The target is a putative LRR receptor-like serine/threonine-protein kinase from rosids, possibly just one domain of it.

Target sequence: MREMFLSDTPLTGKIPDFIGNWTKLKRLRIQGNSFEGPIPSTFSQLISMESLRISDLANVSSSLDFIKDMKNLTDLVLRNTLISGSIPSYIEEYRSLETLDLSFNNITGRIPKALFNMNNLTALFLGNNSFYGPLPEEKK

Starting antibody Fv, with heavy chain (HC) and light chain (LC) each numbered sequentially: VH: QVQLQQSGAELVRPGTSVKISCKASGYESEYQKMGWVKQRPGHGLEWIGDIIPLFDLVNYNEKFKGKATLTADTSSSTAYMQLSSLTSEDSAVYFCATRLKRKPYWGQGTTLTVSS VL: DIQMTQSSSSFSVSLGDRTTITCKASEDIGRSVAWFQQKPGNAPRLLISGSSKNMTGVPSRFSGSGSGKDYTLSITSLQTEDVATYYCQQRDKVPKTFGGGTKLEIK

Backbone model:
Amino acid sequence: MREMFLSDTPLTGKIPDFIGNWTKLKRLRIQGNSFEGPIPSTFSQLISMESLRISDLANVSSSLDFIKDMKNLTDLVLRNTLISGSIPSYIEEYRSLETLDLSFNNITGRIPKALFNMNNLTALFLGNNSFYGPLPEEKK
Amino acid sequence: QVQLQQSGAELVRPGTSVKISCKASGYESEYQKMGWVKQRPGHGLEWIGDIIPLFDLVNYNEKFKGKATLTADTSSSTAYMQLSSLTSEDSAVYFCATRLKRKPYWGQGTTLTVSS
Amino acid sequence: DIQMTQSSSSFSVSLGDRTTITCKASEDIGRSVAWFQQKPGNAPRLLISGSSKNMTGVPSRFSGSGSGKDYTLSITSLQTEDVATYYCQQRDKVPKTFGGGTKLEIK
């Protein structure tokens, strides 16, 4: 299975851990449901992922640790999913990333300078989080 | 409909500055990267830099640092490129461009002529 | 700076034929290559990004391939509207450099 779209359904409860066993997944969309967090730690096995879109999780927070090996990502959308922690400095290793949307979460820390090195990035959504400090600058 | 409308052609003297505008409409431009490209006859295309307006996240081609300054006004959905200390080598057509997923959009181009 | 070399400045080809345009990077760019089409008096048009991903509305007769330092744009079943100059661009490292362009003409 390379694609799974689970959107606008009455499904509730936790996201099934067994989705992480479908290691050939390139596109996963889980939006407009009534799921709770966390995002399963088994998702770290989805190393072929190119487009990951999860929105509207309740109750239980998640970290970004599960994306560590998803180096083929072109789209990462984790909107309103109770993401906590900080944006990892290794975000620049996602050389193919074009869209990054981490809006409506509990992310903390500074917005990292690593974003300057993401040359394929075309859209960036970081609003409604708990970032602090100045926006990053790269001196001319 | 998505549209990038650039300011009109400029004829200016060496040593002055000019500010070229690129007005975006039909999408949420403050979150989208806007790129700027220079084209001189016989010199092909040169990437100048890009900006994500809401975050003032700017990358420059080192060749254009000190020459070009990229800014944006999110309230008017307008990106700007200021070129300073103009010389005849700055005479070119300048384009702004963006991409929404797999749909590219370009401004119509702004011709700058620097004439003594 | 990464240099992008398009070794041919122009080609003359027949309608309906297949043609390829090549672009060589001075170092490995990880498939971070874009291809542009430009007709006289117009802005460049992005055809392909990420070496092989067609933009919306770009006909399937356009395809891109390559890895490492060597990249190609292929046009099959050449049409009259394909007469243009084609540029490659690397996006791996700043500055995002363009090739010198390849002009495609009809015999």

All structures and all gains or losses in binding described here are computational predictions, and none has been checked by measurement.

The first mutant carries HC Y31N in CDR-H1 and is predicted to bind far better than the starting antibody. The tyrosine forms a backbone-to-backbone hydrogen bond with target L124 and rests against target F125, both in a strand. Asparagine preserves these interactions, fits against L124 and adds a hydrogen bond to its backbone. A short amide side chain can reach back to a nearby main chain and satisfy its polar groups, which probably explains the gain. This mutant becomes the working design.

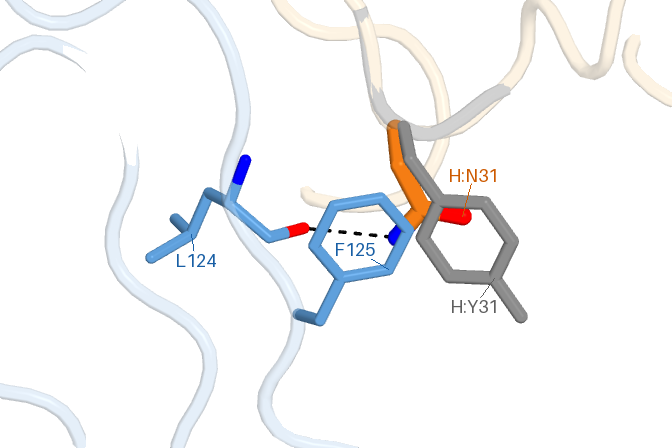
HC Y31N beside target L124 and F125, with the old side chain in gray, the new one in orange and target residues in blue. Only one of the repeated predictions is pictured each time, with dashes for its possible hydrogen bonds; the text counts only contacts that most of the models share.

With HC F55L in CDR-H2, predicted affinity falls. The phenylalanine lies against a hydrophobic patch formed by target I111, L124 and L126, whereas leucine only grazes these residues and target L135. Leucine is also nonpolar, but it seems too small to cover the patch as a broad ring does. The working design keeps F55.

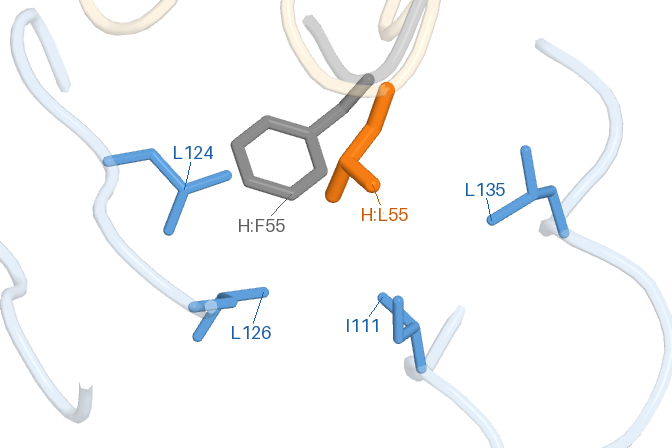
HC F55L with target I111, L124, L126 and L135.

HC Q32D, in CDR-H1, is predicted to be severely damaging. Glutamine makes only light contact with target T122, A123 and F125, and aspartate skims just T122 and A123. So small a change in contacts does not account for the result. One possibility is that a carboxylate pays heavily for losing water beside a strand with no positive partner for it. The mutation is dropped.

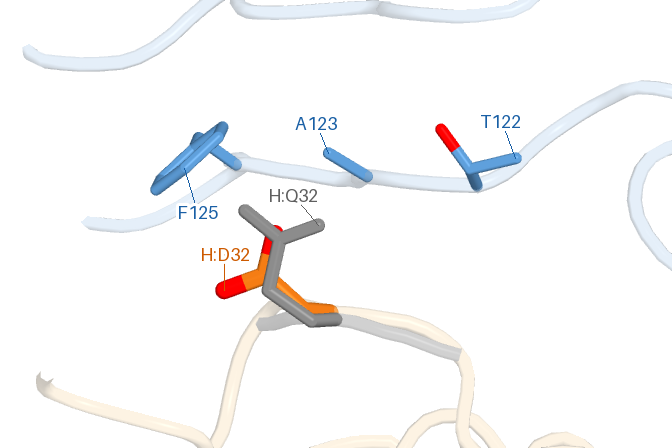
HC Q32D with target T122, A123 and F125.

The next mutant combines HC F55Y and HC V58I in CDR-H2, and is predicted to bind better. Tyrosine maintains the ring's contact with target I111, L124 and L126 and adds a hydrogen bond to the L126 backbone. Position 58 stays peripheral: valine brushes target F116 and E138, and isoleucine brushes F116 and K139. The new hydroxyl offers the most evident explanation, although the two mutations are not tested separately. Both enter the working design.

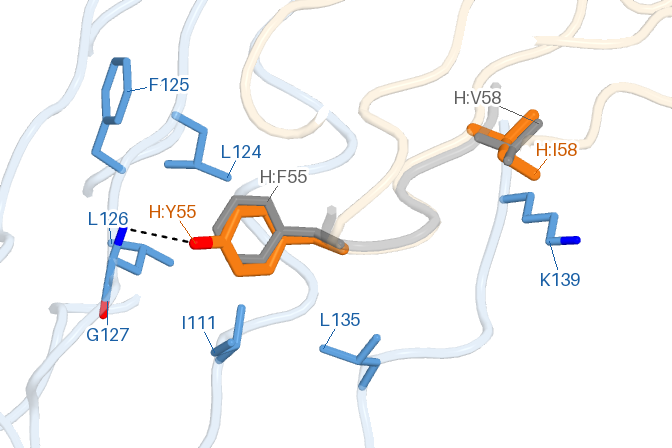
HC F55Y and HC V58I with target I111, L124, F125, L126, G127, L135 and K139.

Predicted affinity falls sharply with HC R99H in CDR-H3. The arginine forms a salt bridge with target E98. Histidine, shorter and mostly uncharged, instead settles against target T122 and hydrogen bonds to it. HC Q32, which lies against target A123 in the current working design, also loses that contact. The new hydrogen bond appears to be a poor exchange for the charge pair, and R99 stays.

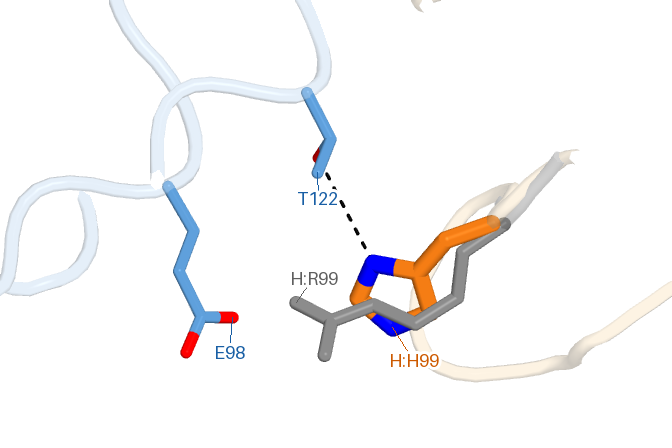
HC R99H with target E98 and T122.

Pairing HC R99Y with LC R91Q in CDR-L3 gives a mutant predicted to bind much worse. Tyrosine leans on target T122 and gives up the salt bridge to target E98, while LC position 91 has only marginal contact with target N119 and N120 before and after. Elsewhere, HC R102 picks up a salt bridge with E98 and a hydrogen bond to target T74, and HC K101 is no longer close to the like charge of target R53. These seemingly helpful shifts do not rescue the mutant. Losing R99 is the likelier cause, given the histidine result, but the LC mutation may contribute. Neither is kept.

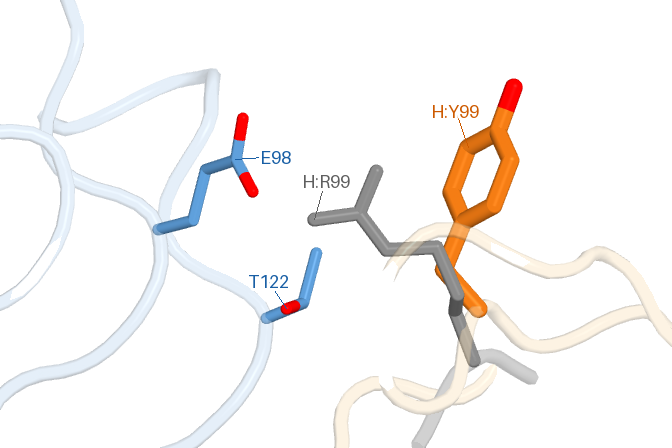
HC R99Y with target E98 and T122.

HC N31I together with HC R99M is predicted to be highly damaging. The complex cannot be modelled reliably, so the new side chains have no contacts to interpret. Isoleucine lacks the amide that suits the target L124 backbone, and methionine has no charge to offer target E98. Either loss could matter, and the working design retains both original residues.

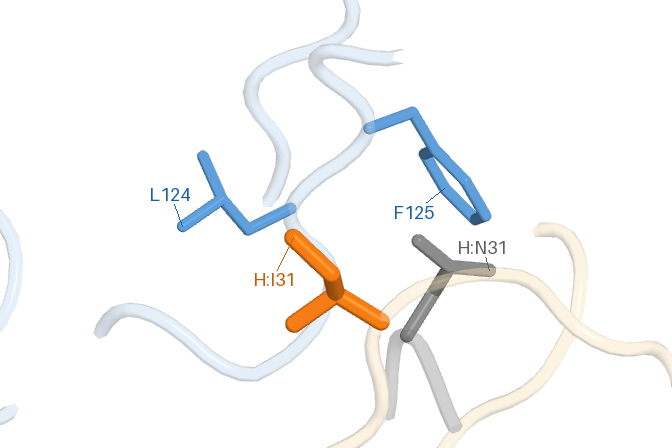
HC N31I with target L124 and F125.

On its own, HC N31G is predicted to bind far worse. Glycine still makes the backbone-to-backbone hydrogen bond with target L124, but the additional bond to L124 and the contact with target F125 disappear, as does the contact of HC Q32 with target A123. Main-chain pairing alone thus seems insufficient, and glycine may also loosen the loop. Read alongside Y31N, this suggests that asparagine helps through its amide, beyond simply being smaller than tyrosine. N31 remains.

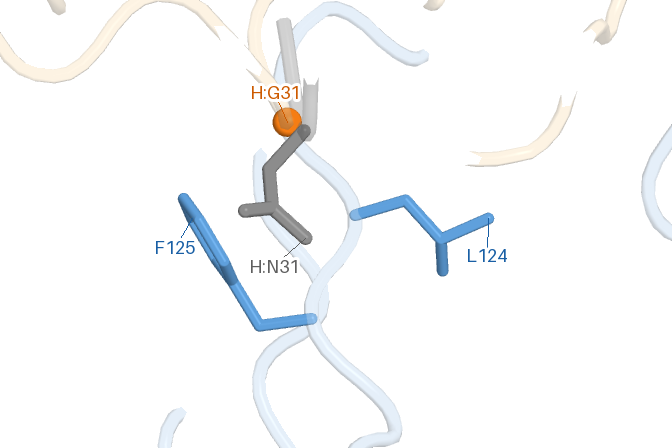
HC N31G with target L124 and F125.

HC K101P, in CDR-H3, lowers predicted affinity. The lysine sits near target R53, an apparently unfavorable meeting of positive charges, and proline makes no consistent contact with the target. Relieving repulsion might be expected to help, so the contacts do not explain the loss. Proline restricts the backbone and may distort the loop that also carries HC R99. The lysine is retained.

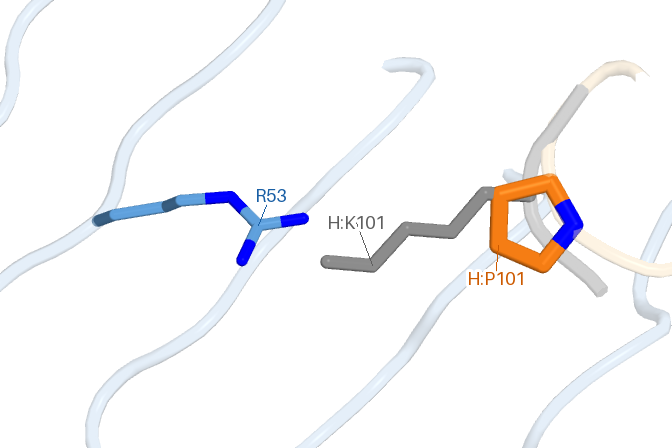
HC K101P with target R53.

When HC Y55S is combined with the framework mutation LC S49D, predicted affinity falls steeply. No trustworthy arrangement of the complex emerges. Serine removes the ring that covers target I111, L124 and L126, and aspartate puts a negative charge where the LC serine just reaches the acidic target E98. Both are plausible liabilities, but their effects cannot be separated. The mutant is set aside.

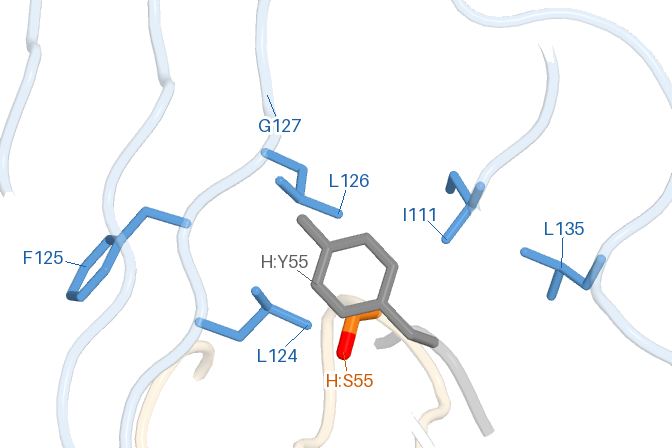
HC Y55S with target I111, L124, F125, L126, G127 and L135.

The LC V94P mutant, altered in CDR-L3, is predicted to bind worse. Valine has only a glancing contact with target N119, and proline presses more closely against it. The added contact gives no reason for a loss. Proline may instead strain a loop whose LC D92 and K96 both hydrogen bond to N119. The working design keeps the valine.

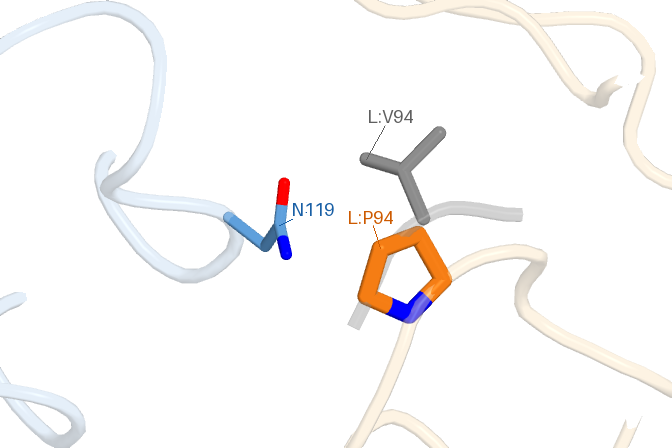
LC V94P with target N119.

Two CDR-H1 mutations, HC N31F and HC K33I, are together predicted to be very damaging. The modelled complex is too uncertain to assign new contacts. In the working design, K33 lies along target L121 and T122, hydrogen bonds to the L121 backbone and pairs its own backbone with that of T122, while N31 engages target L124. Making both side chains nonpolar probably strips out the polar contacts suited to this stretch of main chain, though neither mutation can be blamed individually. Both are discarded.

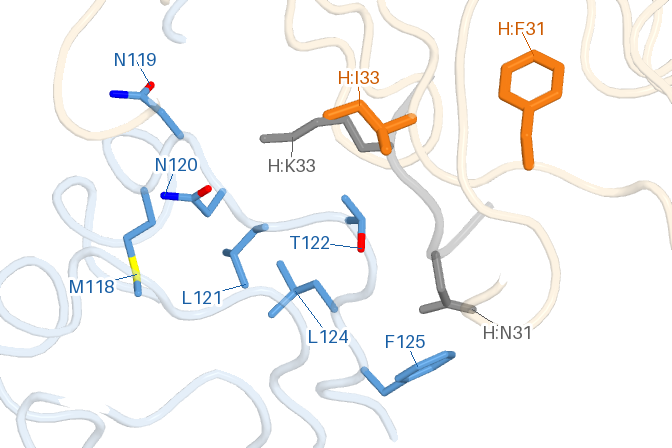
HC N31F and HC K33I with target M118, N119, N120, L121, T122, L124 and F125.

With LC S49K in the framework, predicted affinity falls. Serine scarcely reaches target E98, whereas lysine forms a salt bridge with it. At the same time, LC K96 no longer nestles against target N119. Since HC R99 already pairs with E98, another positive partner may add too little to offset the disturbance nearby. S49 is kept.

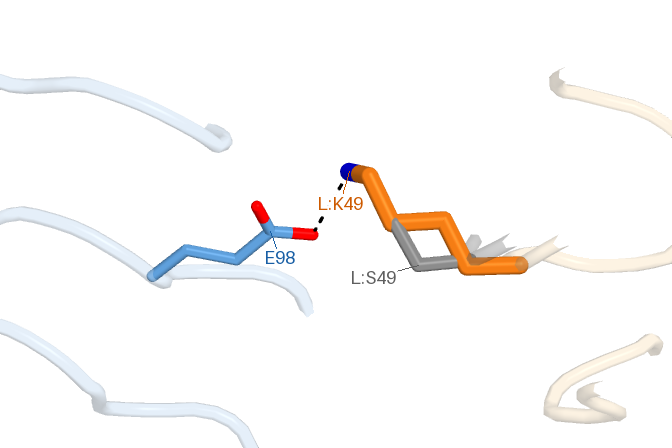
LC S49K with target E98.

A mutant carrying HC Y55F and HC I58M is predicted to bind worse. Phenylalanine still covers target I111, L124 and L126 but cannot hydrogen bond to the L126 backbone. Methionine retains a faint contact with target F116 and loses the one with target K139. This supports a role for the tyrosine hydroxyl, with the caveat that position 58 again changes alongside it. The working design holds on to Y55 and I58.

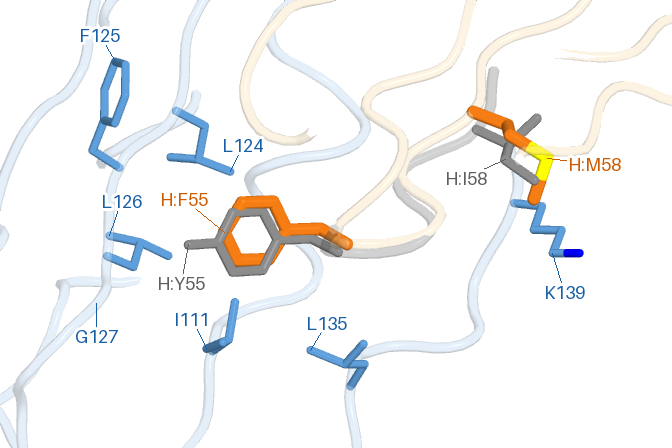
HC Y55F and HC I58M with target I111, L124, F125, L126, G127, L135 and K139.

HC K33R is predicted to be tolerated, leaving affinity about the same. Arginine preserves the hydrogen bond to the target L121 backbone and both the backbone pairing and close contact with target T122. It gains a hydrogen bond to the target M118 backbone but fits less snugly against L121. These changes may cancel, and either long, basic side chain seems able to serve the loop's carbonyls. With no clear gain, K33 stays.

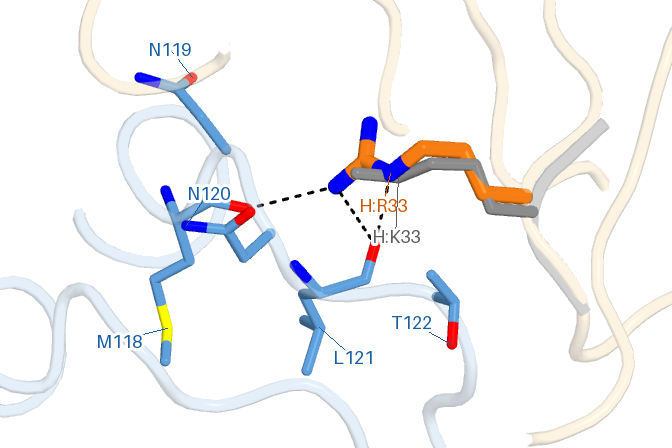
HC K33R with target M118, N119, N120, L121 and T122.

LC S32G, in CDR-L1, is predicted to bind much worse. Serine hydrogen bonds to target N120, and glycine has no lasting contact with the target. The effects spread: the salt bridges from HC R99 to target E98 and from LC D92 to target R95 are lost. HC R102 moves against E98 and hydrogen bonds to target T74, HC I52 closes on target L124, and HC K101 leaves target R53, yet these shifts do not compensate. The small serine may help set the orientation of the whole antibody, and it is retained.

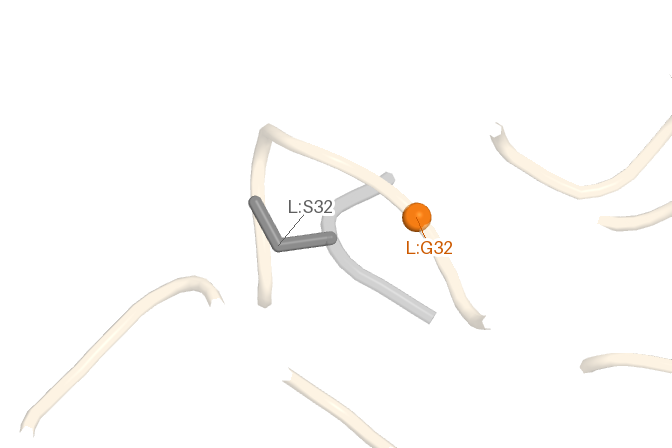
LC S32G, with the old binder overlaid on the new pose and no target residue near enough to be drawn.

HC Q32H is predicted to be advantageous. Histidine lies against target A123 just as glutamine does, and HC I52 gains contact with target L124. The local contacts say little about the improvement, but a rigid, mostly neutral ring may seat CDR-H1 more favorably on the strand. That reading also fits the poor result with charged aspartate here. The mutation joins the working design.

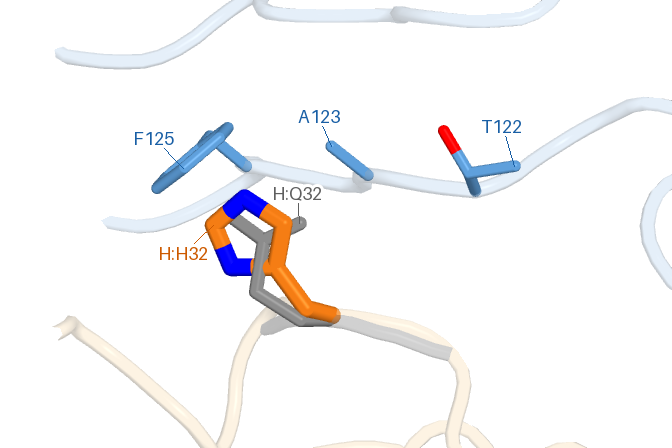
HC Q32H with target T122, A123 and F125.

The best design overall carries HC Y31N, Q32H, F55Y and V58I, with the LC unchanged. It is predicted to bind far better than the starting antibody, and its interface is modelled with confidence.

Final sequence: VH: QVQLQQSGAELVRPGTSVKISCKASGYESENHKMGWVKQRPGHGLEWIGDIIPLYDLINYNEKFKGKATLTADTSSSTAYMQLSSLTSEDSAVYFCATRLKRKPYWGQGTTLTVSS VL: DIQMTQSSSSFSVSLGDRTTITCKASEDIGRSVAWFQQKPGNAPRLLISGSSKNMTGVPSRFSGSGSGKDYTLSITSLQTEDVATYYCQQRDKVPKTFGGGTKLEIK

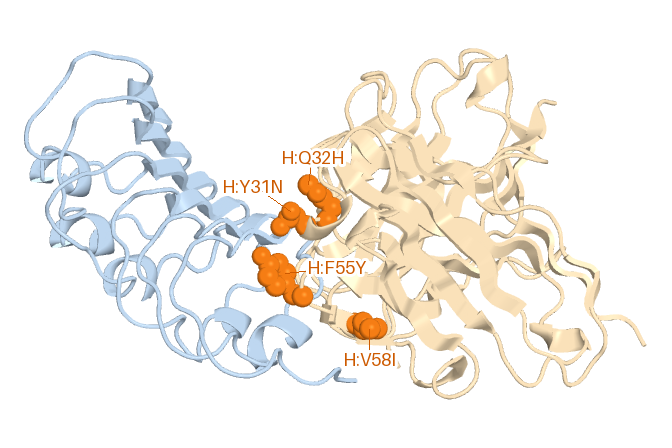
The final complex, with the target in pale blue, the antibody in pale orange and side chains that differ from the start as orange spheres.

The predictions favor a binder that pairs with the target's exposed backbone from L121 to L126 while covering the hydrophobic side chains beside it. CDR-H1 does best with a short amide at HC 31, a mostly neutral histidine at HC 32 and a long basic residue, lysine or arginine, at HC 33. HC 55 favors an aromatic ring over target I111, L124 and L126, probably with a hydroxyl for the L126 backbone. HC I52, L57 and N59, which are never varied, extend the interface over target L124, L115 and F116. Arginine is preferred at HC 99 to pair with target E98, and on the LC side S32 hydrogen bonds to target N120 while D92 and K96 hold target N119.

The predictions argue against glycine at HC 31 or LC 32, aspartate at HC 32, a smaller side chain at HC 55, any tested replacement of HC R99, lysine at LC 49, and proline at HC 101 or LC 94. An extra contact or a relieved repulsion is not enough to raise predicted affinity, and the favored mutants are those that leave the existing hydrogen bonds and charge pairing in place while improving the fit along the target's strand.